Side-chain changes in a nanobody modelled against a Novosphingobium protein

The surface covered by the starting nanobody comprised a helical face, where hydrophobic and acidic side chains lay close together, and an adjoining acidic loop. It belonged to a regulator of ribonuclease activity B domain-containing protein from Novosphingobium. All structures and outcomes here were computed predictions, and none was tested by experiment.

Target sequence: MNFLRRWFGPKQRSVFSDEAVGDEQYDPETQEMILSSFDLLEHMSAKGESFEKERVVSHFFAGEPRNVSRAALMFQDLAFVTDIPDHDRLHVVGRALLSHQWVEQTMPLMCRLAGEFELNYDGWDCGPEIGPDQQLTILN

Starting nanobody (VHH) sequence: EVQLVESGGGLVQAGESLRLSCAASGSTSGISMMGWYRQPPGKQREGVAAIFSSGSTYYAESVKGRFAISKANAKNTVYLQMNSLRPEDTAVYYCKVSQDVVGYWGQGTQVTVSS

The predicted pose of the binder on its target:
Amino acid sequence: MNFLRRWFGPKQRSVFSDEAVGDEQYDPETQEMILSSFDLLEHMSAKGESFEKERVVSHFFAGEPRNVSRAALMFQDLAFVTDIPDHDRLHVVGRALLSHQWVEQTMPLMCRLAGEFELNYDGWDCGPEIGPDQQLTILN
Amino acid sequence: EVQLVESGGGLVQAGESLRLSCAASGSTSGISMMGWYRQPPGKQREGVAAIFSSGSTYYAESVKGRFAISKANAKNTVYLQMNSLRPEDTAVYYCKVSQDVVGYWGQGTQVTVSS
Repeated sequence: MNFLRRWFGPKQRSVFSDEAVGDEQYDPETQEMILSSFDLLEHMSAKGESFEKERVVSHFFAGEPRNVSRAALMFQDLAFVTDIPDHDRLHVVGRALLSHQWVEQTMPLMCRLAGEFELNYDGWDCGPEIGPDQQLTILN
Repeated sequence: EVQLVESGGGLVQAGESLRLSCAASGSTSGISMMGWYRQPPGKQREGVAAIFSSGSTYYAESVKGRFAISKANAKNTVYLQMNSLRPEDTAVYYCKVSQDVVGYWGQGTQVTVSS
């Protein structure tokens, strides 16, 4: 890890201004995934969906079958349920309490993991809210 | 709820600058993102720029290097500095705030850039 990069990071803001210009911390593809995921949550909210309980969340990846298989093993080690409905497609299923914060934490992670396994991250979808005792057993 | 007050639109000539402002009021804790979208004549609304609570920013490719988004946190106000304006930047510009899984939109302000 290069400590000089951290030391010489951009510190360009005026000390006396209450106005701040942000910086680009993620590539544009990851930022667009965050914004589209916000749009999905906000659309669900406008339709009256609840955000009080966890939901089943499916994440979708695509790529070369060897890379799909490698990624599936890693996700299984992280206690996700995985499915390979086609040799070049990976579905990763977990549970989450949906929020803007969850999106901001999860979308960069999924995009980074996709890159590490040379896969494309195609986004996510969710099911209905589930109870605290309900297990993820729907994908054998 | 969040209420949004936009200002700063108008008619300018190509190459000139405008600065848009959007002040958020009401229940403003927990805002995740403030940003700007635009709807050009006869086209769908498109994202222009956003600033997240983390300080991270997004810009559409068509505006990079010309537009700058900034935020005054004490005022819950987001700004869009629009430099080197072009006729294709002509649109209704909308402020948007994302909070607690809800999106709030301003009423829009017209920006017209003549050659």

Residues were numbered sequentially along each chain, not by an antibody scheme. In the starting model, binder Ser32 and Met33 (CDR1) and Phe52 (CDR2) gathered around target Phe38. In CDR3, binder Lys96 formed salt bridges with target Asp39 and Glu42, while CDR2 and the framework met the acidic loop. Each design was compared with the parent sequence, meaning the best obtained up to that point.

Design 1. Ser32→Leu in CDR1 with Gly103→Met in CDR3 gave a far worse predicted binder. Binder Ser32 had rested against target Phe38 and His100, and binder Gly103 had grazed target Glu42. The variant could not be placed reliably on the target. Either larger side chain may have crowded the interface, but their effects were not separated.

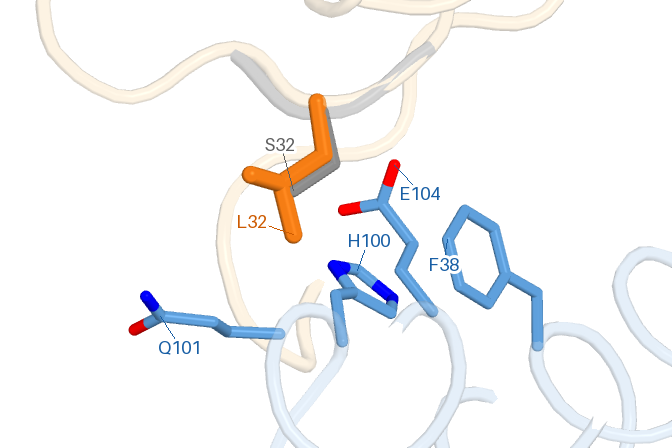
Ser32→Leu, laid onto the parent pose near target Phe38, His100, Gln101 and Glu104, with the old side chain gray, the new one orange and target residues blue. Each close-up shows one of several predicted models, with close polar atoms joined by dashes; the discussion ignores those that don't recur across predictions.

Design 2. Ser32→Asp with the CDR3 change Asp100→Ile was computed to be highly unfavorable for binding. Binder Asp100 had only brushed target His100, and the variant had no dependable pose. A carboxylate at binder position 32 might have been poorly suited to nearby target Phe38 and Glu104, although the isoleucine could also have been responsible.

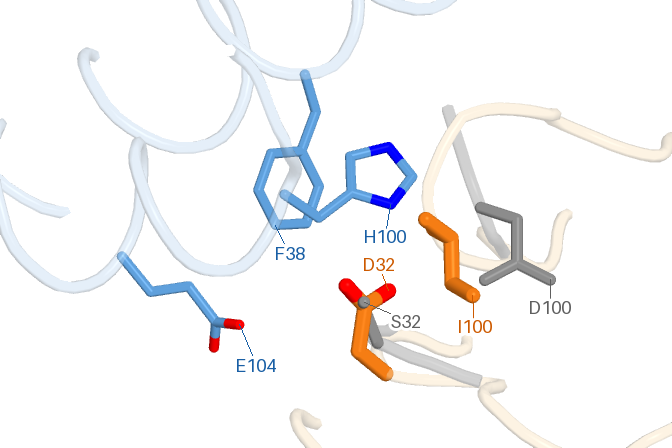
Ser32→Asp and Asp100→Ile, laid onto the parent pose near target Phe38, His100 and Glu104.

Design 3. With Tyr58→Leu in CDR2, the target was predicted to be held far more weakly. The tyrosine had lain against target Gln31, Glu32 and Leu35, and its replacement left the binding geometry uncertain. A branched, wholly nonpolar side chain may have been a poor match for this partly polar patch.

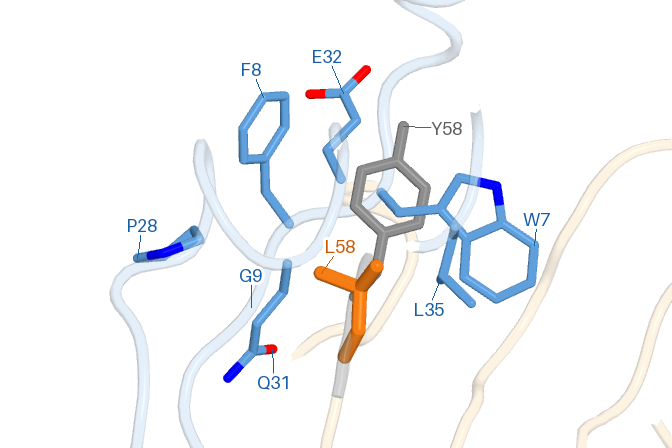
Tyr58→Leu, shown with target residues including Pro28, Gln31, Glu32 and Leu35.

Design 4. Gly55→Arg in CDR2 with Val101→Gln in CDR3 produced a much poorer binder in the model. Binder Gly55 had shared a backbone hydrogen bond with target Asp23, and binder Val101 had nestled among target Leu41, Ser45 and Phe51. No trustworthy complex emerged. A polar amide in that largely hydrophobic site was one plausible cause, and loss of glycine's backbone freedom was another.

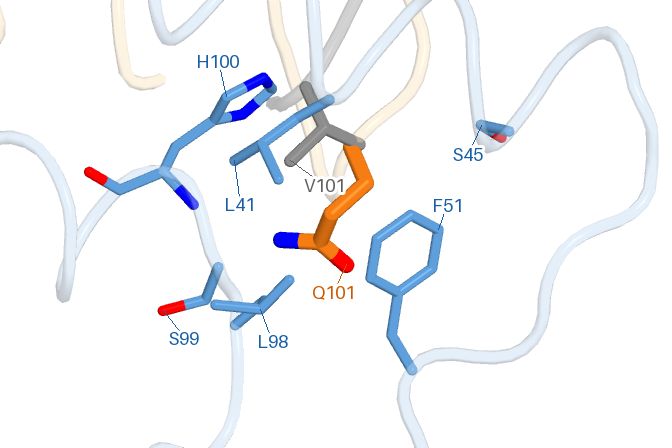
Val101→Gln, shown with target residues including Leu41, Ser45, Phe51 and His100.

Design 5. Ser56→Gly in CDR2 had essentially no effect on predicted binding. The serine's hydrogen bond to target Gln31 disappeared, and the glycine only skimmed target Glu24. Binder Thr57 switched its backbone partner from target Asp23 to Glu24, suggesting that local adjustment absorbed the loss. The starting nanobody remained the parent sequence.

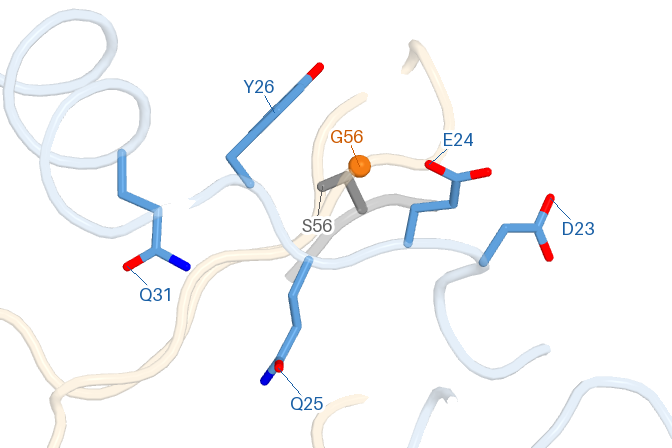
Ser56→Gly, shown with target Asp23, Glu24, Gln25, Tyr26 and Gln31.

Design 6. With Tyr58→Ser, the target was expected to be held more tightly. The serine kept contact with target Gln31 but no longer reached target Glu32 or Leu35, while binder Ser54 and Ser56 gained contacts with target Gln25. Taken with the leucine result, this suggested that a small polar residue suited the site and let CDR2 settle against the target loop. The change was carried forward.

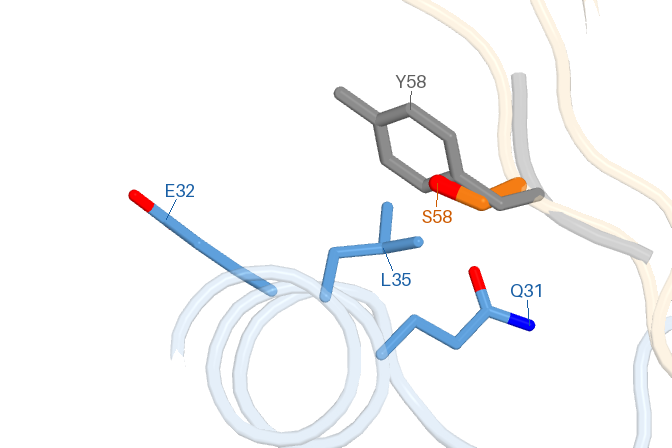
Tyr58→Ser, shown with target Gln31, Glu32 and Leu35.

Design 7. Ser53→Arg in CDR2 with Gly103→Ala in CDR3 gave a better predicted binder. The arginine turned a marginal contact with target Glu104 into a salt bridge, and the alanine settled against target Glu42. The pose shifted, bringing binder Phe52 and Ser54 onto target Tyr26 and breaking the salt bridge from binder Arg19 to target Glu19. Charge complementarity was a plausible contributor, although neither change was tested alone. Both entered the parent sequence.

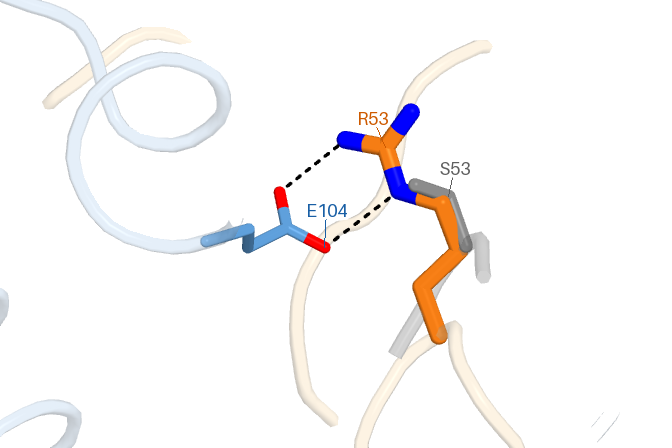
Ser53→Arg, shown with target Glu104.

Design 8. Val101→Ala in CDR3 was strongly unfavorable for modelled binding. The alanine still reached target Leu41 and Phe51 and kept a backbone hydrogen bond to target His100, but lost the valine's contacts with target Ser45 and Ser99. Farther away, binder Phe52 parted from target Tyr26 and Gln31. The valine's branched side chain probably filled this site and thereby steadied the wider interface.

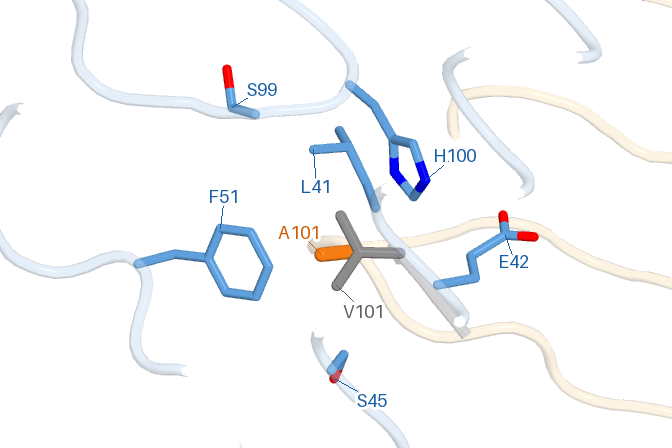
Val101→Ala, shown with target Leu41, Glu42, Ser45, Phe51, Ser99 and His100.

Design 9. With Gln99→Glu in CDR3, the predicted hold on the target was much weaker. Both side chains made only glancing contact with target His100, so local contacts did not explain the result. Binder Ser32 exchanged its hydrogen bond to target Glu104 for one to target His100, and binder Ser54 left target Tyr26. Added negative charge may have been disfavored near this acidic surface.

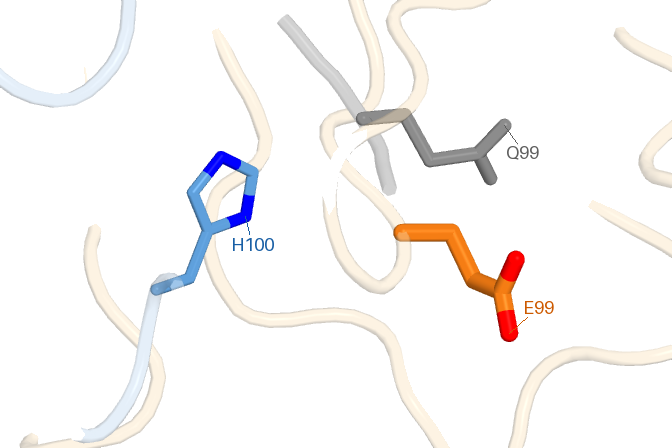
Gln99→Glu, shown with target His100.

Design 10. Ser98→Thr with Asp100→Asn, both in CDR3, yielded a far worse predicted binder. Binder Ser98 had donated a hydrogen bond to target Glu42, whereas binder Asp100 had scarcely met target His100. Although both changes were conservative, the variant found no convincing pose. Threonine's extra methyl group may have hindered the hydrogen bond, or the aspartate may have supported the loop's shape.

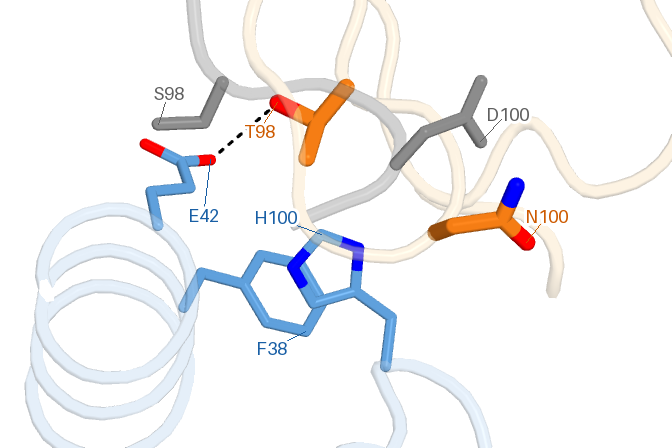
Ser98→Thr and Asp100→Asn, shown with target Phe38, Glu42 and His100.

Design 11. Lys96→Asn with Val101→Ile, both in CDR3, was computed to be very unfavorable for binding. The complex could not be modelled with confidence. Asparagine lacked the charge needed for the lysine's salt bridges to target Asp39 and Glu42, and isoleucine may have overfilled the site beside target Leu41 and Phe51. The loss could not be assigned to either change alone.

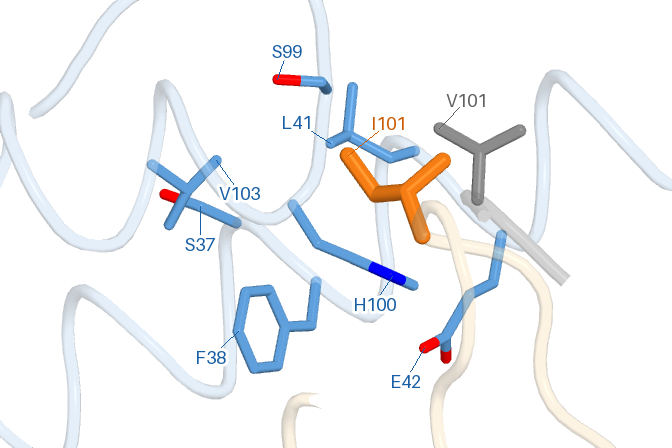
Val101→Ile, laid onto the parent pose near target residues including Phe38, Leu41, Glu42 and His100.

Design 12. With Ser54→Gly in CDR2 and the reversion Ala103→Gly in CDR3, the target was expected to be held more weakly. Binder position 54 lost its contact with target Tyr26, and position 103 retained only a faint one with target Glu42. The pose moved, and binder Ser58 lost a hydrogen bond to target Gln31. The glycines may have both removed packing surface and loosened the loops.

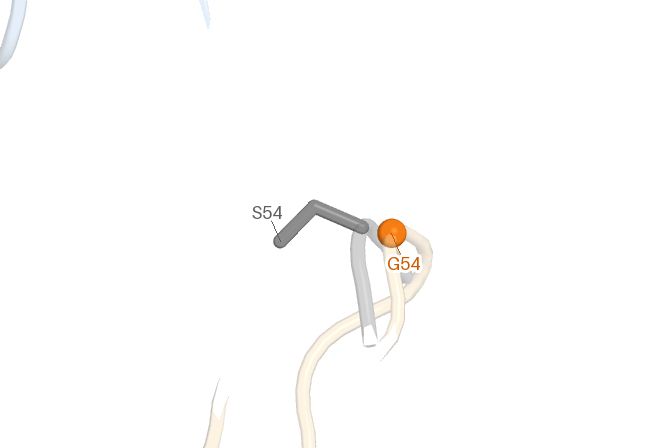
Ser54→Gly, with the parent binder laid onto the new pose and no target residue near enough to be drawn.

Design 13. Ser56→Leu with Thr57→Leu, both in CDR2, gave a much worse binder in the model. Binder Ser56 had hydrogen-bonded to target Gln31 and the backbone of target Tyr26, and binder Thr57 had made a backbone hydrogen bond to the same glutamine. The variant's placement was unreliable. Since glycine had been tolerated at position 56 in an earlier parent, hydrophobic bulk at either position may have mattered more than loss of the serine hydroxyl.

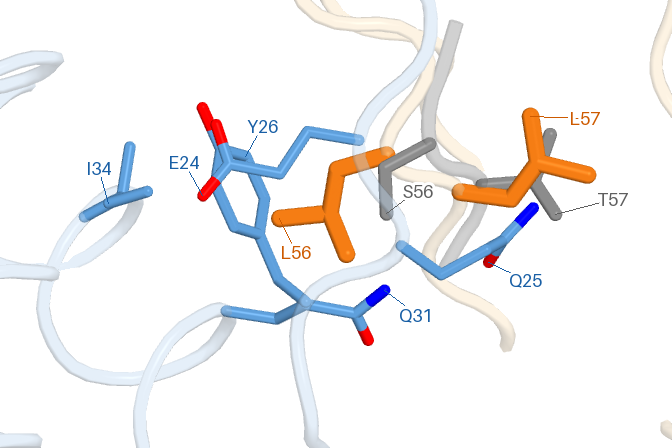
Ser56→Leu and Thr57→Leu, laid onto the parent pose near target Glu24, Gln25, Tyr26, Gln31 and Ile34.

Design 14. Phe52→Val with Ser54→Ala, both in CDR2, was highly favorable for predicted binding. The phenylalanine had contacted target Tyr26, Gln31, Ile34, Leu35 and Phe38. The valine kept only target Tyr26, which the alanine also touched, as the serine had. Binder Met33 and Ala50, however, now reached target Leu35. Removing the ring may have let its neighbors approach the helix, though the alanine's share was not isolated. Both changes were carried forward.

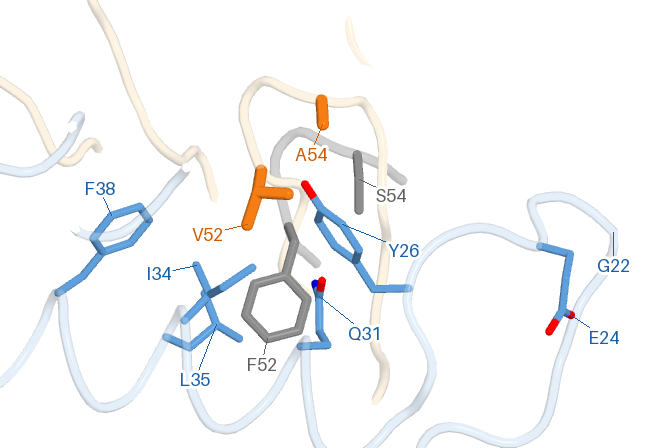
Phe52→Val and Ser54→Ala, shown with target residues including Tyr26, Gln31, Ile34, Leu35 and Phe38.

Design 15. With Val52→Asn in CDR2 and Gln99→Tyr in CDR3, the target was predicted to be held far more weakly. Binder Val52 had leaned on target Tyr26, and binder Gln99 had lain just within reach of target His100. No well-defined pose was obtained. An amide may have been ill suited to the hydrophobic surroundings of position 52, or the tyrosine may have disturbed CDR3.

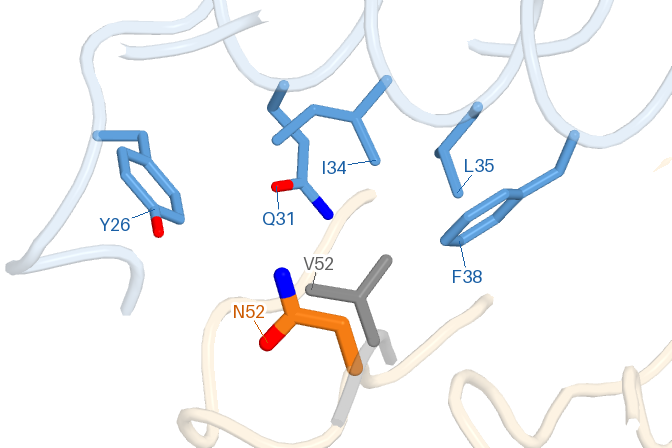
Val52→Asn, shown with target Tyr26, Gln31, Ile34, Leu35 and Phe38.

Design 16. Tyr59→Asp in CDR2 with Val102→Pro in CDR3 produced a worse predicted binder. The pose shifted, and the backbone partner of binder position 59 changed from target Ser17 to Gly9. The proline, like the valine, hardly engaged the target, but binder Lys96 lost its salt bridge to target Glu42 and binder Met33 left target Leu35. Either the added negative charge or proline's constrained backbone could have driven the rearrangement. Neither change was kept.

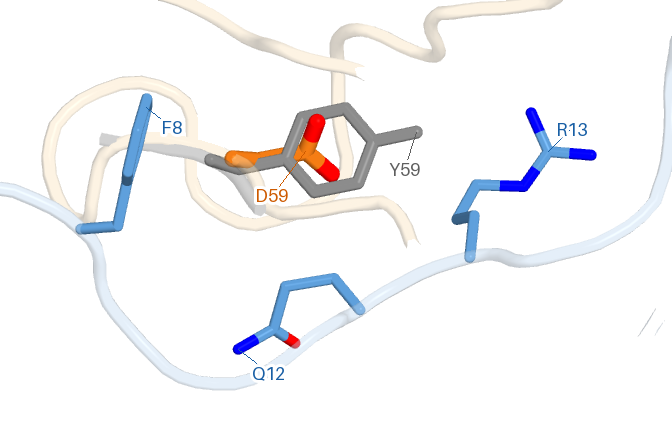
Tyr59→Asp, with the parent binder laid onto the new pose near target Phe8, Gln12 and Arg13.

The best sequence overall was that of design 14, which carried Phe52→Val, Ser53→Arg, Ser54→Ala, Tyr58→Ser and Gly103→Ala. It was predicted to bind far better than the starting nanobody, and its interface was modelled with confidence.

Final nanobody sequence: EVQLVESGGGLVQAGESLRLSCAASGSTSGISMMGWYRQPPGKQREGVAAIVRAGSTSYAESVKGRFAISKANAKNTVYLQMNSLRPEDTAVYYCKVSQDVVAYWGQGTQVTVSS

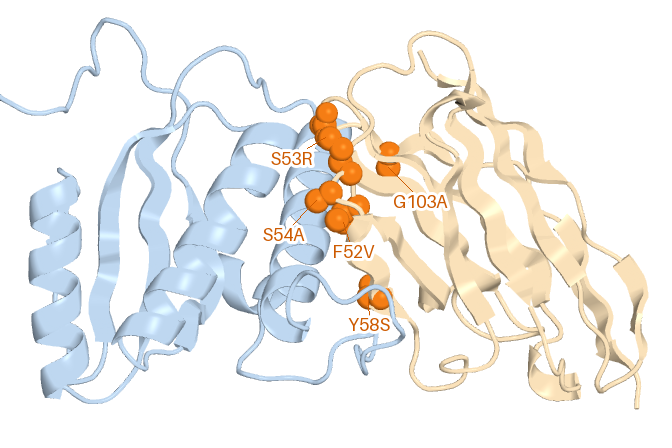
The whole final complex, with the target pale blue, the binder pale orange and side chains that differ from the start as orange spheres.

Taken together, the predictions favored a binder that met the target's acidic residues with positive charges and small hydrogen-bond donors. Binder Lys96 paired with target Asp39 and Glu42, and binder Arg53 with target Glu104, supported by the hydroxyls of binder Ser98 and Ser32, respectively. The hydrophobic patches were matched by nonpolar side chains of modest size: binder Val101 against target Leu41 and Phe51, binder Met33 against target Leu35 and Phe38, and binder Val52 and Ala54 against target Tyr26. Serines at binder positions 56 and 58 suited the polar region around target Gln31. Of these preferences, valine at 101 and serine at 58 had direct support from single changes, while the rest were inferred from contacts or paired changes.

The predictions disfavored shrinking binder Val101 to alanine, placing leucine at position 58 and introducing a negative charge at position 99. Less certainly, because the changes came in pairs, they also argued against removing the charge of binder Lys96, adding bulk at positions 32, 56, 57 or 98, and placing polar amides at positions 52 or 101.